# A nanobody against holo-[acyl-carrier-protein] synthase

The starting design is a 123-residue nanobody whose three CDR loops meet holo-[acyl-carrier-protein] synthase from Streptococcus thermophilus. Nothing here is measured: structures and binding effects are all computational predictions.

Target sequence: MIFGHGIDLQEISAVKKAYDRNPRFAKKVLTPKEWERFESLSGERQMSFLAGRWAGKEAFSKAWGTGIGAVGFKDIEILNNDKGAPVVTQSPFEGNVFISISHSGDFVQASVILEKNKR

Starting design: QLQLQESGPGLVKPSETLSLTCTVSGGPNPLKNKYWGWIRQPPGKGLEWIGHIFFTGTTNYNPSLENRVTISVDTSKNQFSLKLSSVTAADTAVYYCARVRRGRGGEPEIVVRGQGTLVTVSS

Modelled complex:
């Protein structure tokens, strides 16, 4: 049933500051498909996207209980479905992955639930 | 059903590179979202983990071997490979490829294993 859940809260301005100091930061976090989306955005939307994906991947790692560095950020891919909702499209977790990402002001929060398959 | 088959030379000279390929079959995109690993068993000894790779290319190696090991994946060919450089007689073993699962504590678990292939390191 439920294997775990995790949440992560990120400050968009802090993420922007980290990106401005080292732009390679985004390449370390984002998969090639996420990077394509990131490059198509600019300004505040671009940093909000990066912060959301970081928060989602941190929440995923917390839900699994693997600790930081045990799962590569690029092993987790979060894209949008046809309705614009975030979905995990790539994951090392063998089960169902549910994600929600919410924005308010300078903050973004991600919530991840891991559900084990019955197989 | 996933099926794993090791292939590569059974004889390797000392100081050269041992190179093996594992071909995975059993459906479309059989490598996707899974860990794939290499293990070996020297004659008369227990199993030794070499390392594993996520289908995206993220690797985790046994620290005792990491200086000599490269594991890679080619999803377009449904294959993953092992290269072990600078081999000696101590590297003589039966080599297995495997589908690997990670537990909550990070421990690897063998889910499916190939039949194994003997690699002898000899002059």
């Amino acid at each position: 049933m439920i294997f775990g859940h995790g949440i992560d809260l990120q400050e968009i301005s802090a993420v922007k500051k980290a990106y401005d100091r080292n732009p390679r930061f985004a390449k370390k976090v984002l998969t090639p498909k996420e990077w394509e989306r990131f490059e198509s955005l600019s300004g505040e939307r671009q940093m909000s996207f990066l912060a959301g994906r970081w928060a989602g991947k941190e929440a995923f790692s917390k839900a699994w209980g693997t600790g930081i560095g045990a799962v590569g950020f690029k092993d987790i891919e979060i894209l949008n479905n046809d309705k614009g909702a975030p979905v995990v499209t790539q994951s090392p977790f063998e089960g169902n992955v549910f994600i929600s990402i919410s924005h308010s002001g300078d903050f973004v929060q991600a919530s991840v639930i891991l559900e084990k398959n019955k197989r | 059903q996933l099926q794993l088959q090791e292939s590569g030379p059974g004889l390797v000279k000392p100081s050269e590179t041992l190179s093996l390929t594992c071909t995975v079959s059993g459906g479309p995109n059989p490598l996707k979202n899974k860990y794939w690993g290499w293990i070996r068993q020297p004659p008369g000894k227990g199993l030794e983990w070499i390392g594993h790779i996520f289908f995206t290319g993220t690797t985790n190696y046994n620290p005792s071997l990491e200086n000599r090991v490269t594991i890679s994946v080619d999803t377009s060919k449904n294959q993953f490979s092992l290269k072990l450089s600078s081999v000696t007689a101590a590297d003589t073993a039966v080599y297995y490829c495997a589908r690997v699962r990670r537990g909550r504590g990070g421990e690897p678990e063998i889910v499916v294993r190939g039949q194994g292939t003997l690699v002898t390191v000899s002059s």

Numbering runs sequentially along each chain, without an antibody scheme. In CDR1, Asn33 lies against target Gln90 and hydrogen-bonds to the backbone of target Ser91, while Tyr35 rests on target Pro92. In CDR2, Phe54 covers target Asp75, Ser91 and Pro92, Phe55 meets target Gln90, and Thr56 and Thr58 hydrogen-bond to target Asp75. In CDR3, Arg99 and Arg101 form salt bridges with target Glu94, and Arg104 reaches target Phe3.

Each step makes replacements in the incumbent, the best binder so far. They are carried forward only if the variant ranks higher.

## Step 1: Thr56 to Tyr, Thr58 to Lys, Arg101 to Asn, Arg102 to Ile

Q: The threonines bond to target Asp75, Arg101 pairs with target Glu94, and Arg102 grazes target Trp64, Ala70 and Val71. What do these replacements do?

A: Predicted affinity decreases, and the variant has no reliable placement. Asn cannot form a salt bridge, which may contribute.

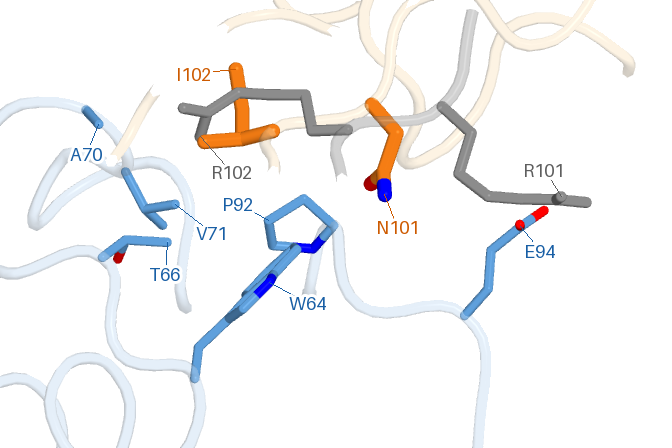
Arg102 to Ile and Arg101 to Asn, with old side chains gray, new ones orange, and target residues including Trp64 and Glu94 blue. Throughout, dashed lines are the polar contacts of just the one model drawn; some don't hold up in repeat predictions, and the text doesn't count them.

## Step 2: Tyr35 to Asn, Arg99 to Ser, Arg101 to Lys

Q: Tyr35 rests on target Pro92, and the arginines pair with target Glu94. How do smaller side chains fare?

A: Computed binding goes down sharply. The pose is uncertain, but losing both an aromatic ring against proline and a positive charge beside glutamate is a plausible cause.

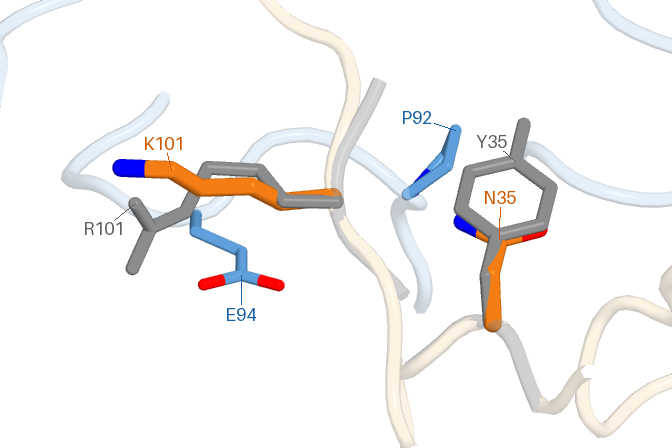
Tyr35 to Asn and Arg101 to Lys, overlaid on the incumbent's pose near target Pro92 and Glu94.

## Step 3: Tyr35 to Ala, Arg102 to Gly, Arg104 to Lys

Q: Tyr35 meets target Pro92, Arg102 skims the patch around target Trp64, and Arg104 lies on target Phe3 and bonds to its backbone. What follows from trimming them?

A: The variant ranks far lower and cannot be placed with confidence. Ala lacks the ring, Gly loosens the loop, and Lys lacks arginine's flat hydrogen-bonding head. Any of these could matter.

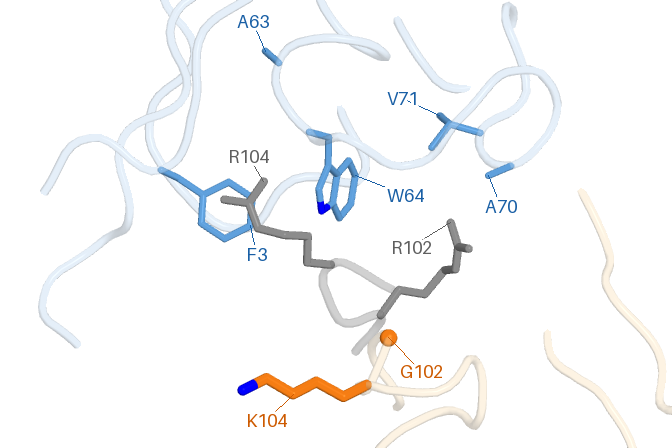
Arg102 to Gly and Arg104 to Lys, overlaid on the incumbent's pose near target Phe3, Trp64 and Ala70.

## Step 4: Asn33 to His, Phe54 to Leu, Thr56 to Asn, Arg101 to His

Q: Asn33 bonds to target Ser91, Phe54 covers target Pro92 and its neighbors, Thr56 bonds to target Asp75, and Arg101 pairs with target Glu94. What if all four change?

A: A large decrease in affinity is predicted, with no dependable structure to inspect. His is mostly uncharged at neutral pH, so it probably stands in poorly for Arg101, though its share is unknown.

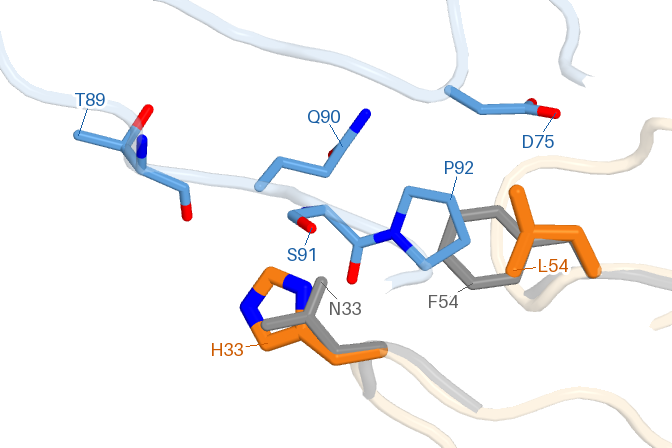
Asn33 to His and Phe54 to Leu, overlaid on the incumbent's pose near target Asp75, Gln90 and Pro92.

## Step 5: Lys34 to Arg, Pro108 to Phe

Q: Neither Lys34 in CDR1 nor Pro108 in CDR3 touches the target consistently. What does replacing them do?

A: The pair is expected to reduce affinity greatly. No trustworthy pose emerges, and the starting contacts do not explain the drop.

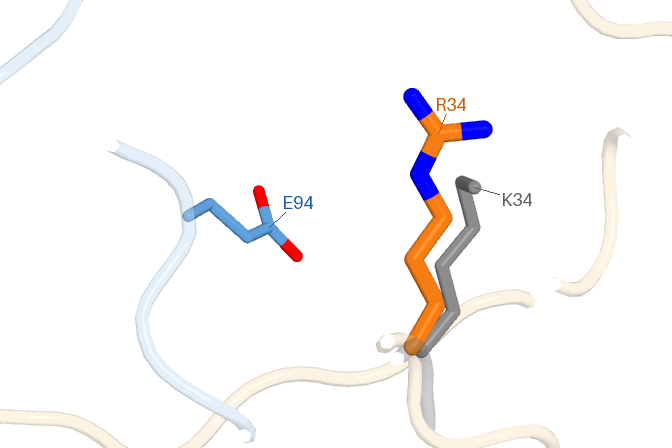
Lys34 to Arg, shown with target Glu94.

## Step 6: Thr56 to Tyr, Thr58 to Gly, Gly103 to Ser

Q: The threonines hydrogen-bond to target Asp75, and Gly103 brushes target Trp64. How does this combination compare?

A: It ranks far lower, so the starting design remains the incumbent. The variant's placement is unresolved. Removing the short hydroxyl side chains may cost the starting pose its hold on target Asp75.

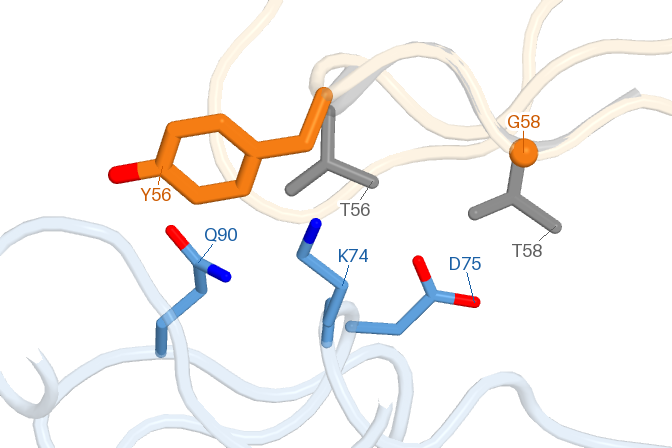
Thr56 to Tyr and Thr58 to Gly, overlaid on the incumbent's pose near target Lys74, Asp75 and Gln90.

## Step 7: Lys34 to Arg, Arg102 to Ala, Pro108 to Phe

Q: Lys34 and Pro108 make no lasting contact, and Arg102 only grazes target Trp64, Ala70 and Val71. What happens when Ala102 joins the replacements of step 5?

A: Predicted affinity increases, and this variant becomes the incumbent. The pose shifts, with Ala102 settling against target Trp64 and Phe108 against target Ala70, while Arg34 stays unengaged. Tyr35 takes over hydrogen bonding to target Asp75 from Thr56 and Thr58, and Asn33 trades its bond to target Ser91 for packing.

Only Ala102 separates this variant from step 5, so it makes the difference in this background. A methyl group probably fits the hydrophobic patch better than a long, charged chain.

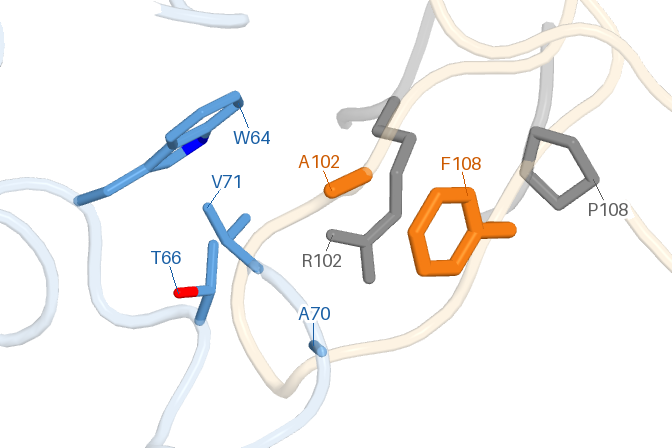
Arg102 to Ala and Pro108 to Phe, with target Trp64, Thr66, Ala70 and Val71.

## Step 8: Lys32 to Arg, Gly103 to Leu

Q: Lys32 in CDR1 has no regular partner, and Gly103 in CDR3 lightly touches target Trp64 and Thr66. What do larger side chains do here?

A: Computed binding goes up, and both replacements are kept. Arg32 hydrogen-bonds to the backbone of target Thr89, and Arg104 gains a bond to the backbone of target Trp64. Leu103 only brushes target Thr66, so any contribution from it may come through shaping the loop.

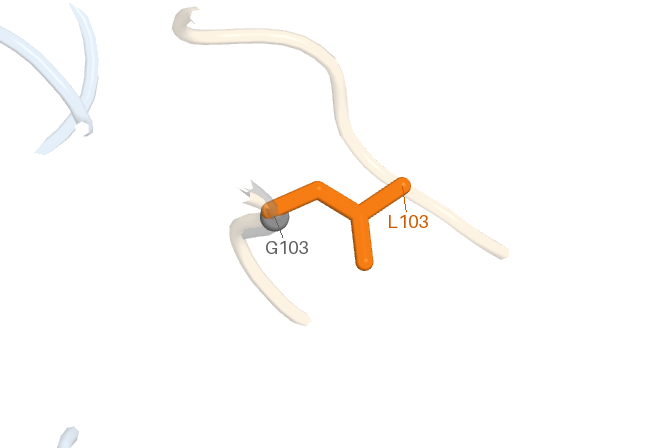
Gly103 to Leu, with no target residue near enough to be drawn.

## Step 9: Tyr35 to Phe, Thr56 to Ser

Q: Tyr35 now bonds to target Asp75 and lies against it and target Pro92, while Thr56 just reaches target Gln90. What if one loses a hydroxyl and the other a methyl?

A: Predicted affinity decreases steeply. Phe35 keeps the packing but cannot make the hydrogen bond. New bonds from Thr58 to target Asp75 and from Gly106 to target Thr66 do not compensate. The missing hydroxyl is the likelier cause, though Ser56 is not tested separately.

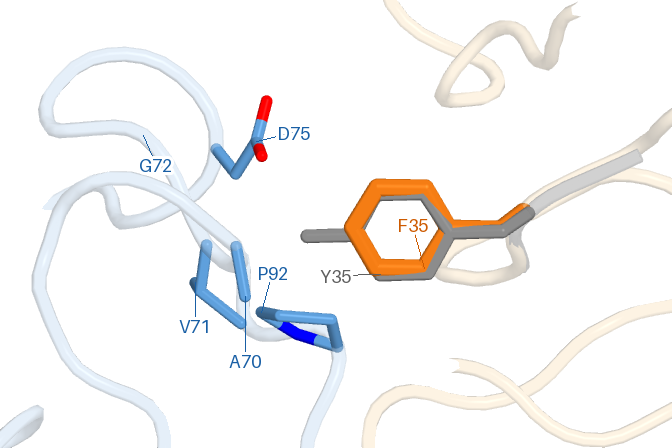
Tyr35 to Phe, with target Val71, Asp75 and Pro92.

## Step 10: Arg32 to Lys, Ala102 to Leu

Q: Arg32 bonds to the backbone of target Thr89, and Ala102 sits against target Trp64. How do Lys and Leu compare?

A: The variant ranks far lower. Lys32 loses the bond. Leu102 touches target Trp64 and Thr66, but Tyr35 lets go of target Asp75, which returns to Thr56 and Thr58. Extra bulk at position 102 may push the binder back toward its starting arrangement.

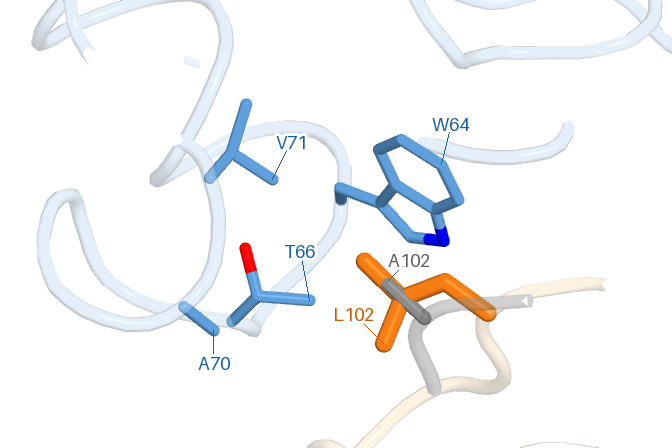
Ala102 to Leu, with target Trp64, Thr66, Ala70 and Val71.

## Step 11: Pro28 to Ser, Pro30 to Val, Thr58 to Ser, Val111 to Ala

Q: The CDR1 prolines and Val111 in CDR3 lack persistent target contacts, and Thr58 only skims target Asp75. What comes of replacing them?

A: Together they are expected to enhance affinity, and all four enter the incumbent. The new residues engage the target no more than the old ones, but Arg34 now leans on target Glu94. Removing prolines may let CDR1 settle differently, although the contacts single out no replacement.

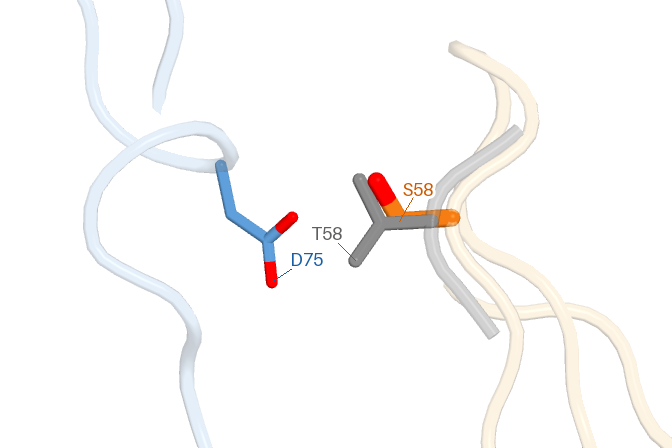
Thr58 to Ser, with target Asp75.

## Step 12: Arg34 to His, Phe54 to Ile, Phe55 to Ser, Gly106 to Glu

Q: Arg34 leans on target Glu94, the phenylalanines together cover target Asp75, Gln90 and Pro92, and Gly106 bonds backbone to backbone with target Thr66. How does this set fare?

A: Computed binding goes down a long way. His34 hydrogen-bonds to target Glu94, Ser55 does so to target Gln90, and Ile54 still touches target Asp75 and Pro92. Glu106 meets target Ala70 but loses the backbone bond, as does Gly105 with target Gly65. The new polar contacts probably cannot repay the lost aromatic surface and backbone pairing.

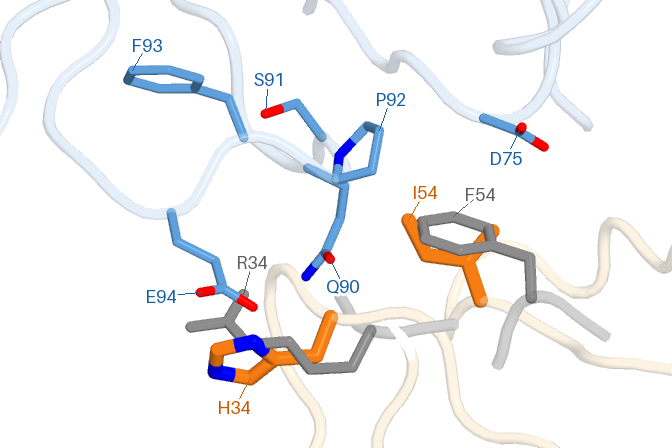
Phe54 to Ile and Arg34 to His, with target Asp75, Gln90, Pro92 and Glu94.

## Step 13: Arg34 to Lys, Leu103 to Gly, Phe108 to Pro, Ala111 to Val

Q: Arg34 touches target Glu94, Leu103 grazes target Trp64 and Thr66, Phe108 rests on target Ala70, and Ala111 has no stable partner. What does restoring the starting residues do?

A: It is expected to reduce affinity markedly. Lys34 and Pro108 lose their contacts, Gly103 only brushes target Thr66, and Val111 stays unengaged. The unchanged Arg104 also releases target Trp64, suggesting that some of the replaced residues support the shape of CDR3.

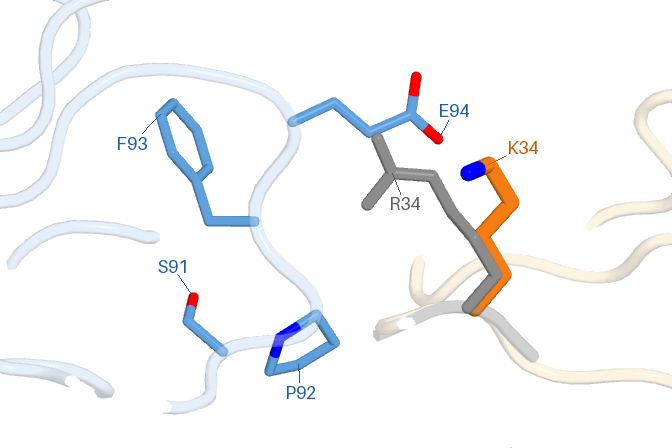
Arg34 to Lys, with target Ser91, Pro92, Phe93 and Glu94.

## Step 14: Asn33 to Trp, Tyr35 to Leu, Ala102 to Met, Leu103 to His

Q: Asn33 bonds to the backbone of target Ser91 and Tyr35 to target Asp75, while Ala102 meets target Trp64 and Leu103 skims it. Where does this variant land?

A: It ranks far lower, and its pose is uncertain. Leu cannot reproduce the tyrosine's bond, and Trp33 and Met102 may crowd places that smaller residues fit.

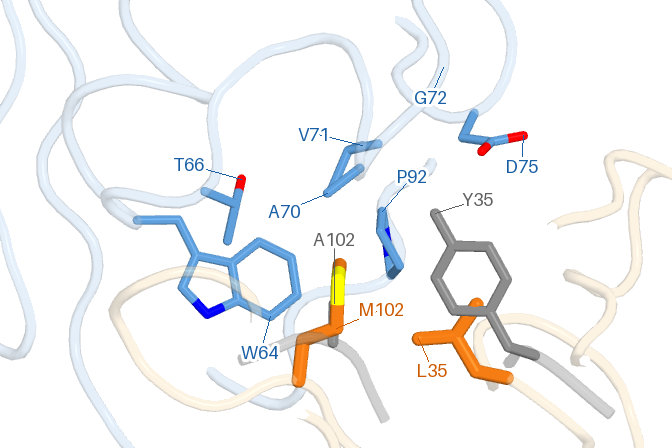
Ala102 to Met and Tyr35 to Leu, with target Trp64, Ala70, Asp75 and Pro92.

## Step 15: Gly105 to Gln, Gly106 to Phe

Q: These CDR3 glycines bond through their backbones to target Gly65 and Thr66, respectively. What happens when they acquire side chains?

A: Predicted affinity decreases greatly. The backbone bonds persist, and Phe106 adds contact with target Gly67 and Gly69, so the contacts do not account for the result. The loop may need backbone angles that glycine adopts most easily.

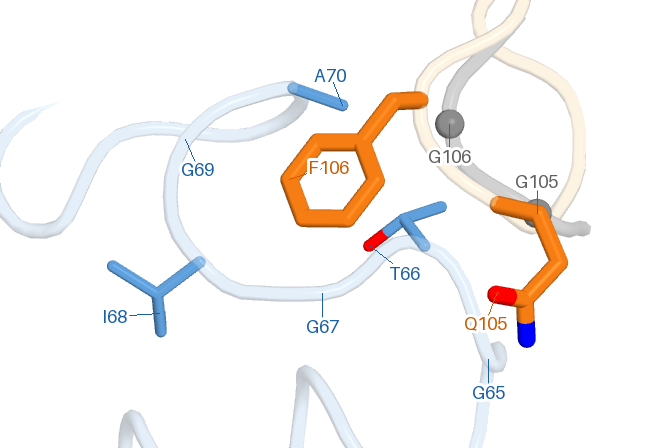
Gly106 to Phe and Gly105 to Gln, with the target stretch from Gly65 to Ala70.

## The resulting design

The best design overall is the incumbent from step 11, which carries the replacements of steps 7, 8 and 11 and ranks far higher than the start. Its modelled interface is confident.

Final sequence: QLQLQESGPGLVKPSETLSLTCTVSGGSNVLRNRYWGWIRQPPGKGLEWIGHIFFTGSTNYNPSLENRVTISVDTSKNQFSLKLSSVTAADTAVYYCARVRALRGGEFEIAVRGQGTLVTVSS

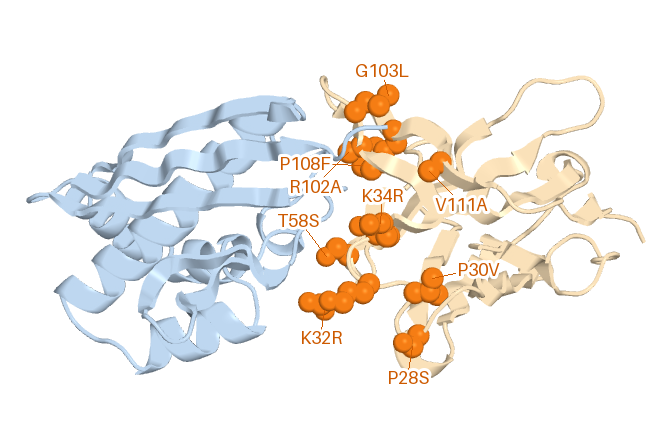
The whole final complex, with the target pale blue, the binder pale orange, and side chains that differ from the start as orange spheres.

## What this target wants from a binder

The predictions favor aromatic rings at binder positions 35, 54 and 55, over the surface formed by target Asp75, Gln90 and Pro92. Tyr suits position 35, apparently because its ring packs while its hydroxyl bonds to target Asp75. Arginines at 34, 99 and 101 gather around the acidic target Glu94. Arg32, Asn33 and Arg104 supply hydrogen bonds to the target's backbone.

In CDR3, the predictions favor a small Ala102 against target Trp64, the only replacement whose benefit is isolated. They also favor Phe108 on target Ala70 when Ala102 is present, and glycines at 105 and 106 along target Gly65 and Thr66.

They argue against removing the rings or the Tyr35 hydroxyl, stripping positive charge near target Glu94, enlarging position 102, and adding side chains at 105 and 106. These lessons come from grouped replacements, so each is an inference. Added contacts alone do not guarantee higher predicted affinity.